The target was small ribosomal subunit protein bS16 from Desulfovibrio desulfuricans.

Target sequence: MAVKLKLTRLGSKKHPFYRVVAATDETRRDGRPLEFLGYYNPMTDPVEVKLDADKIKEWLARGAEPTDTVRALIKKHMA

Starting nanobody (VHH), numbered sequentially along the chain: EVQLVESGGGLVQPGRSLTLSCAASGFTLDTYLMGWYRQAPGKQRELVAAIMWDITPVIDSVRGRFTISRDNAKNSIYLQMNSLRPEDTALYYCARSDDLGATVESVDYWGQGTQVTVSS

Predicted starting complex, target first:
Amino acid sequence: MAVKLKLTRLGSKKHPFYRVVAATDETRRDGRPLEFLGYYNPMTDPVEVKLDADKIKEWLARGAEPTDTVRALIKKHMA
Amino acid sequence: EVQLVESGGGLVQPGRSLTLSCAASGFTLDTYLMGWYRQAPGKQRELVAAIMWDITPVIDSVRGRFTISRDNAKNSIYLQMNSLRPEDTALYYCARSDDLGATVESVDYWGQGTQVTVSS
């Protein structure tokens, strides 16, 4: 299975906060992701987006497939 | 012209459900963070739920009760409100963010709002 670049939700009950991670479908059962790539907090003003561009580009070059939300984050914050 | 038109509000008893609809025109909503916001009497407008592709952040007070969804073919978003409580009484607004943020400060277009009243 291909590696995906996806969001995982952190455990804050009051404000959603997301990590951008590289993970496979087989290891997503409460397991650790392959690598932490950044975070996205839509609940702040200004919005908090922090992406590790070098690591993300490396995973994309190795064939990792971003989810639609991660693709939008990359387009808006790394282009 | 960007326009957002809400509908579906009304007066309901506690414990009942409502579905709010927001039809967007003047843009394709699938590339934007969209959200539902509410303003109770005497309070500031607050986020209820937002949607961008596969993420749907919601505030804690409605988690498990409200669900936001999107229908790209109808260029619309929806808010399914279950187990309504009197504290959910508010004017509910549909909105579009001009960035990836869900806060009131991130909104560039507001709808006119639809009233939801939950009362015995």

All structures and binding outcomes here were computed, and none was measured at the bench.

The first candidate was D99->G in the binder's CDR3. The starting design had no reliable pose, so D99 had no assignable contacts. With this swap, the complex was predicted to form less readily. The variant could not be placed reliably either, leaving the cause open.

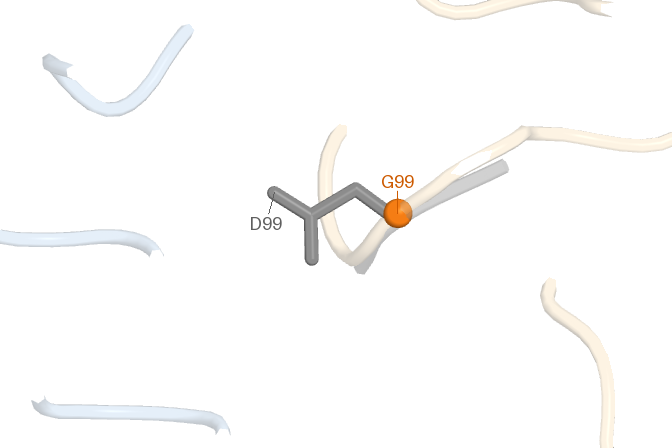
D99->G with the old binder laid onto the new pose (old side chain gray, new orange; target residues are blue in close-ups, but none is near enough here). Each close-up shows one of several predicted models, with close polar atoms joined by dashes; the text follows the consensus of the predictions, so the two can differ.

Next came P57->R, at a CDR2 proline whose partners were likewise unknown. The modelled interface was plausibly less stable. No dependable pose emerged, though losing proline's backbone constraint may have mattered.

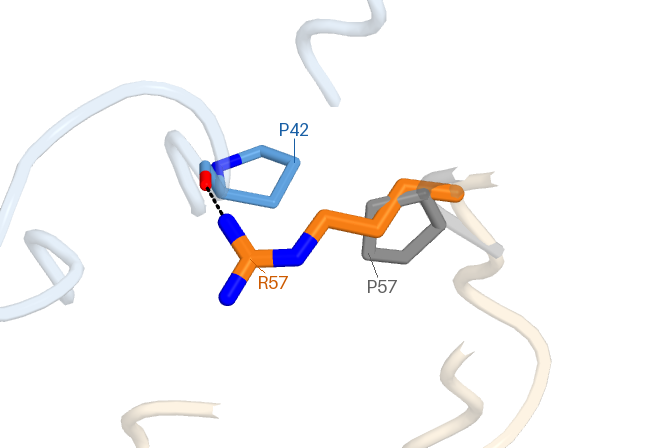
P57->R with target P42, the old binder laid onto the new pose.

T56->R replaced the neighboring threonine, also without assignable contacts. This variant was expected to leave the binder about as able to bind as before. Its placement stayed uncertain, and the swap was not kept.

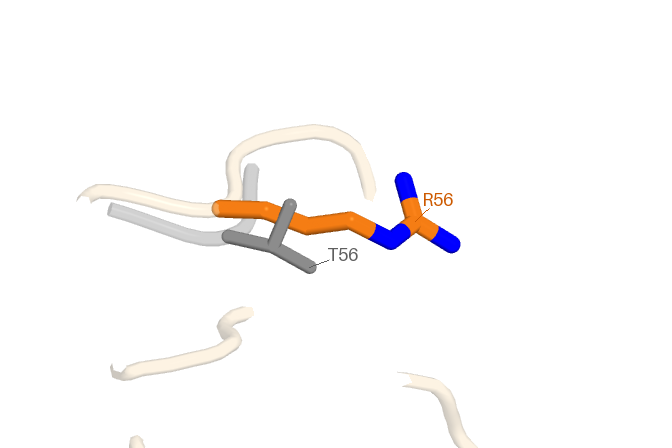
T56->R, with no target residue close enough to be drawn.

A102->F changed a CDR3 alanine with no known partners. Its predicted effect on binding was to weaken it. There were still no trustworthy contacts to explain why, and the starting design remained the incumbent.

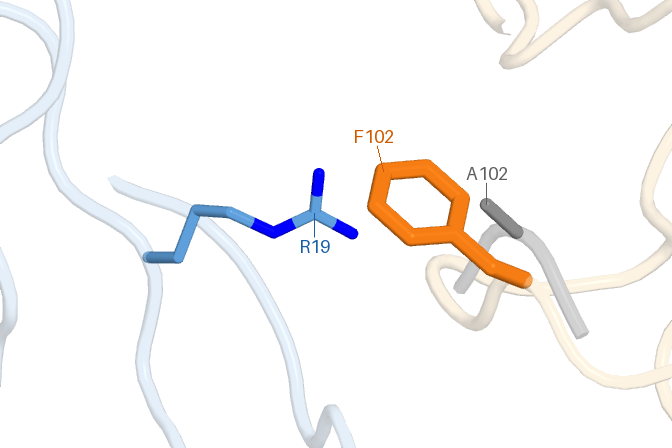
A102->F with target R19, the old binder laid onto the new pose.

E105->S replaced a CDR3 glutamate whose contacts were equally undefined. Against the incumbent, it was predicted to give a far better binder. A pose could now be assigned, with S105 hydrogen bonding to target D45. The glutamate had probably repelled that aspartate, whereas a small, neutral hydroxyl could pair with it. This candidate became the incumbent.

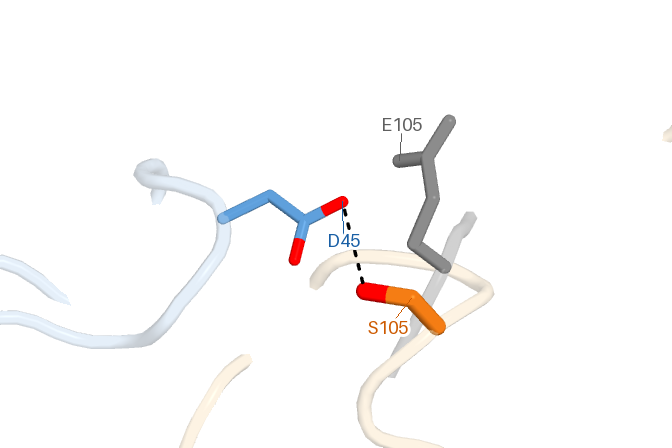
E105->S beside target D45.

In T31->D + D98->E, the old CDR1 threonine had rested against target A72 and K75, and the CDR3 aspartate had formed a salt bridge with target K76. Adding the pair was expected to make binding tighter. D31 kept contact with K75 and made a salt bridge to it, while E98 retained the K76 bridge and also lay against that lysine. Better pairing with this basic helix was the likely reason, though the credit could not be divided. Both swaps were carried forward.

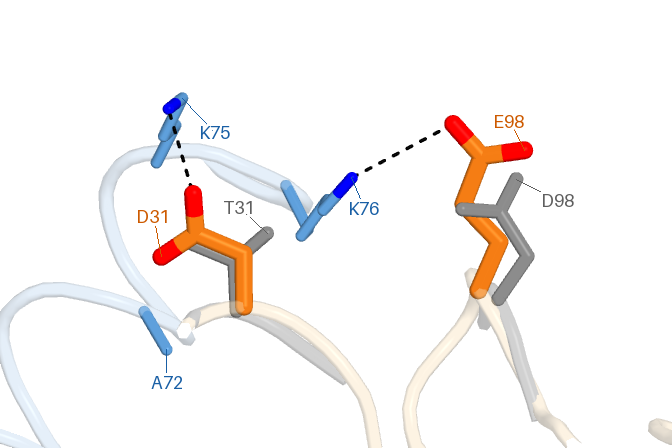
T31->D + D98->E with target A72, K75 and K76.

G101->I altered a CDR3 glycine that had only grazed target P42 and V47. With isoleucine there, the complex was predicted to form far less readily. The binder no longer had a convincing pose. Perhaps there was no room for a side chain, or the loop needed backbone angles that favor glycine.

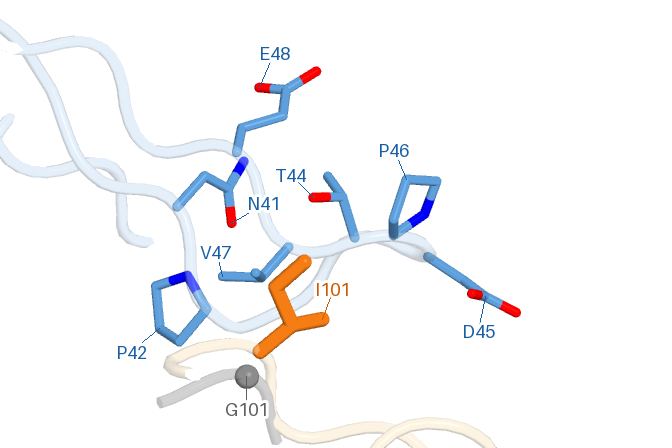
G101->I laid onto the earlier pose, near target P42, D45 and V47.

L100->Y replaced a CDR3 leucine that had nestled among target Y40, A72, L73 and K76, with a backbone hydrogen bond to Y40. The computed interface was plausibly less stable. Tyrosine kept the same partners, and binder M52 and D54 gained hydrogen bonds to target T69. However, binder P57, E98 and T103 lost their packing against target M43, K76 and D45, respectively. The larger ring may have shifted the binder on a site better fitted to leucine.

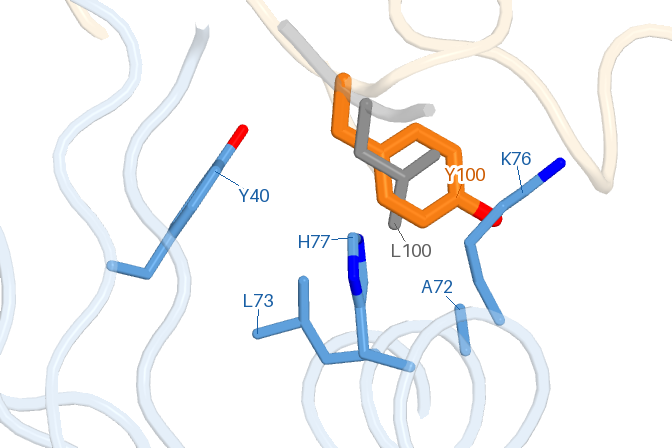
L100->Y among target Y40, A72, L73, K76 and H77.

G101->K returned to the glycine that brushed target P42 and V47. This variant was predicted to leave the binder much less able to bind. Again no reliable pose remained. Since a flexible, charged side chain fared like a branched, hydrophobic one, space or backbone geometry seemed a likelier cause than polarity.

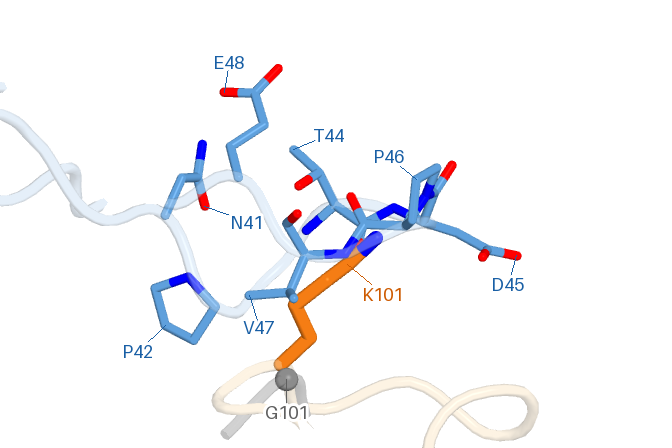
G101->K laid onto the earlier pose, near target P42, D45, V47 and E48.

D99->G was then tried on the incumbent, where D99 lay against target V47 and made a backbone hydrogen bond to target H77. Its computed effect on binding was to strengthen it. G99 only skimmed target K76, but binder D31 gained a salt bridge to target R71, contact with A72 and a backbone hydrogen bond to K76. Meanwhile, binder E98 lost its K76 contacts and M52 stopped packing against target T69.

A more flexible CDR3 may have let CDR1 settle against the basic helix. The same swap had been unfavorable in the starting design, so its value apparently depended on the intervening changes. This candidate became the incumbent.

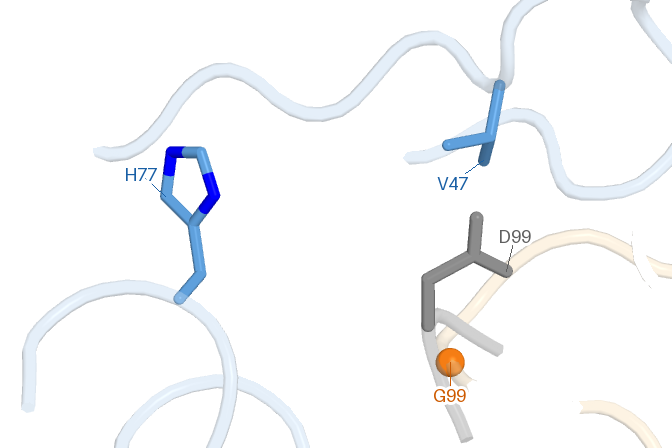
D99->G with target V47 and H77.

L100->G + A102->V changed two CDR3 residues. L100 had touched target Y40, V49, L73 and K76 and hydrogen bonded to Y40, while A102 had sat against target P42, their backbones hydrogen bonded. Against the incumbent, the pair was predicted to give a far poorer binder. The pose became uncertain. Losing leucine's hydrophobic bulk was a likely cause, but valine could also have crowded P42, and the effects were not separated.

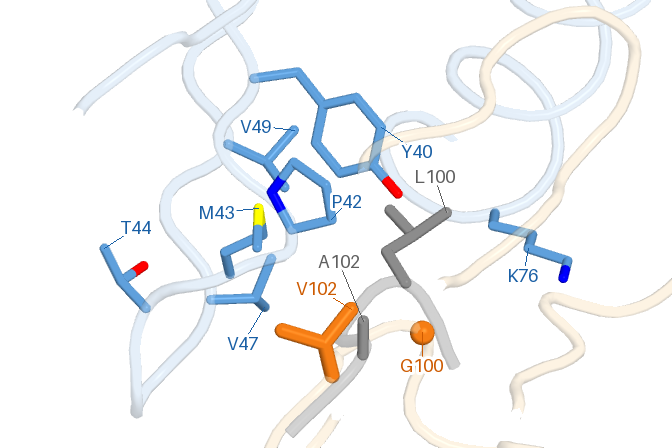
L100->G + A102->V laid onto the earlier pose, with target Y40, P42, V49 and K76.

W53->R replaced a CDR2 tryptophan lying against target D68 and T69. Adding this swap was expected to make binding weaker. Arginine touched both residues but formed no salt bridge with D68, and binder D31 lost its bridges to target R71 and K75 and its contact with A72. The broad ring may have helped seat the binder, or a positive charge may have been unwelcome beside the basic helix.

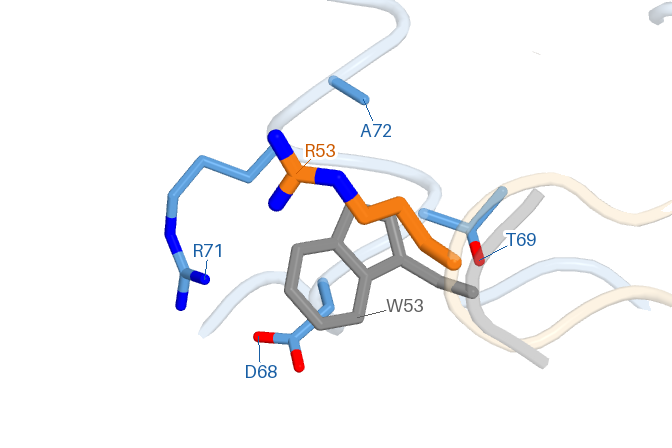
W53->R with target D68, T69, R71 and A72.

In P57->M + L100->R, the CDR2 proline had rested on target M43, and the CDR3 leucine had sat among target Y40, V49, L73 and K76. With both swaps, the complex was predicted to form much less readily. No dependable pose remained. Pushing a positive charge into a largely hydrophobic site beside K76 was a likely cost, although the proline swap could have contributed too.

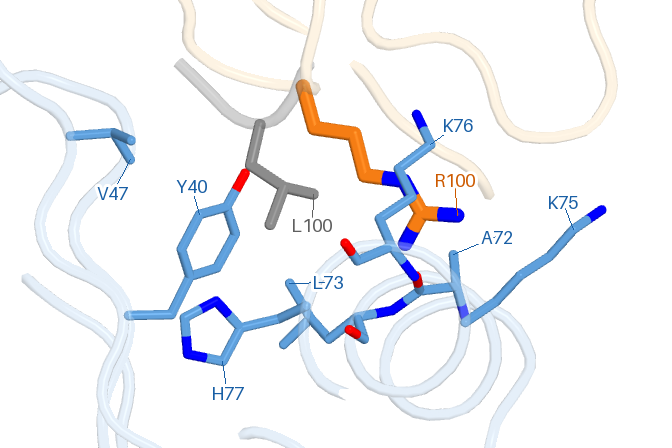
L100->R laid onto the earlier pose, with target Y40, L73 and K76.

D31->Y changed the CDR1 aspartate that bridged target R71 and K75, touched A72 and made a backbone hydrogen bond to K76. With tyrosine there, the modelled interface was plausibly less stable. Of those contacts, only the backbone bond survived. Binder M52 and W53 picked up packing elsewhere, while I55 lost contact with target Y40 and A102 stopped packing against target P42. The new packing probably could not repay the lost charge pairs.

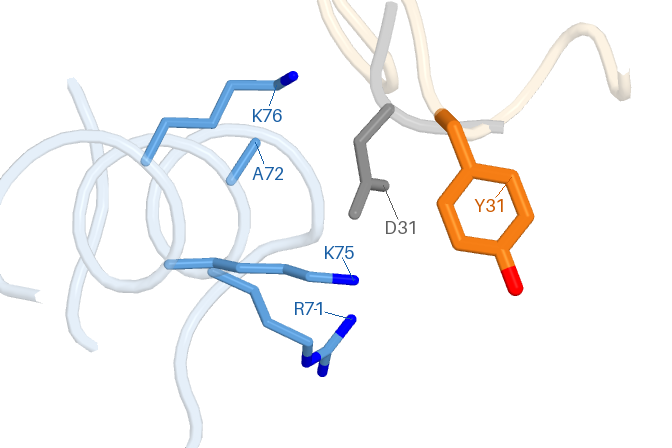
D31->Y with target R71, A72, K75 and K76.

P57->F changed only the CDR2 proline that contacted target M43. The variant was predicted to leave the binder far less able to bind. Phenylalanine still touched M43, binder T56 gained a backbone hydrogen bond to target Y18, and binder D54 lost one to target T69. These modest changes did not explain so large a drop, but proline may have been holding CDR2 in shape.

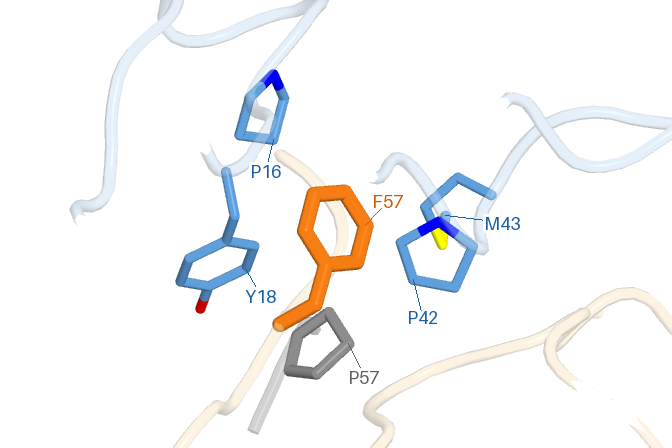
P57->F with target P16, Y18, P42 and M43.

In Y32->R + M52->R, the CDR1 tyrosine had scarcely reached target K76, while the CDR2 methionine had leaned on target Y40 and made a backbone hydrogen bond to T69. The pair's predicted effect on binding was to weaken it greatly. R32 found no lasting partner, and R52 lay against T69 instead of Y40. Binder D54 and I59 gained contacts with target T67 and M43, but D31 lost both salt bridges and its A72 contact. Extra positive charge near the basic helix may have been responsible, though neither swap was tested alone.

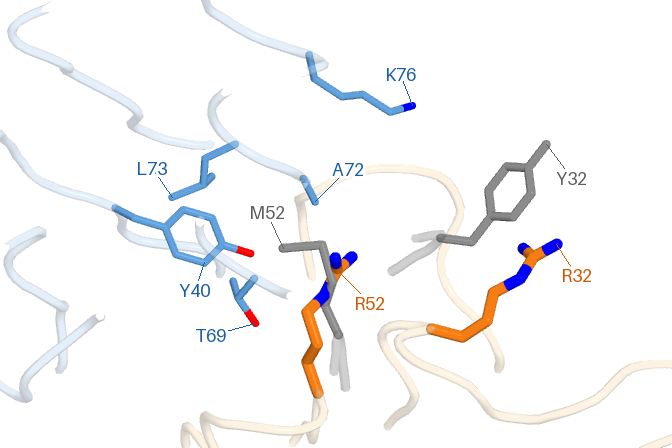
Y32->R + M52->R with target Y40, T69, A72, L73 and K76.

The best design overall was T31->D + D98->E + D99->G + E105->S. It was predicted to bind far better than the start, with moderate confidence in its modelled interface.

Final sequence: EVQLVESGGGLVQPGRSLTLSCAASGFTLDDYLMGWYRQAPGKQRELVAAIMWDITPVIDSVRGRFTISRDNAKNSIYLQMNSLRPEDTALYYCARSEGLGATVSSVDYWGQGTQVTVSS

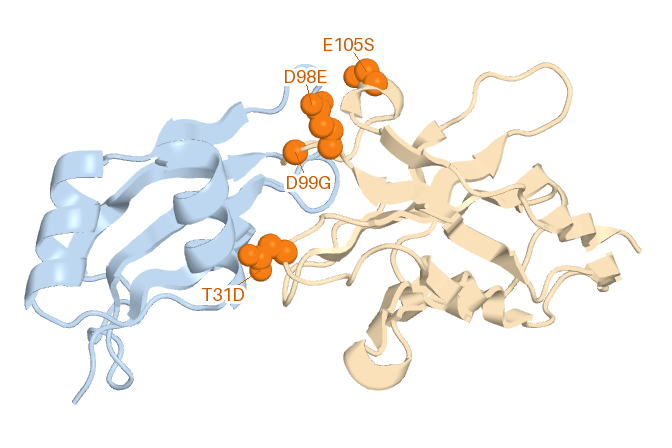
The whole final complex, with the target pale blue, the binder pale orange and side chains that differ from the start as orange spheres.

For this target, the predictions favored an acidic side chain at binder position 31, facing target R71 and K75, and a small, neutral hydrogen bonder at 105, facing target D45. In CDR3 they favored leucine at 100, seated among target Y40, V49, L73 and K76, with glycine at 101 and alanine at 102 beside target P42. Glycine at 99 helped in the design that already carried the other swaps, while the separate value of E98 was not established.

In CDR2, the favored design kept M52 against target Y40, W53 against target D68 and T69, and P57 against target M43. Binder D54 and I55 also contacted target T69, though neither was varied. The predictions argued against glutamate at 105, added bulk at 100 to 102, replacing P57, and placing arginine close to the target's basic helix.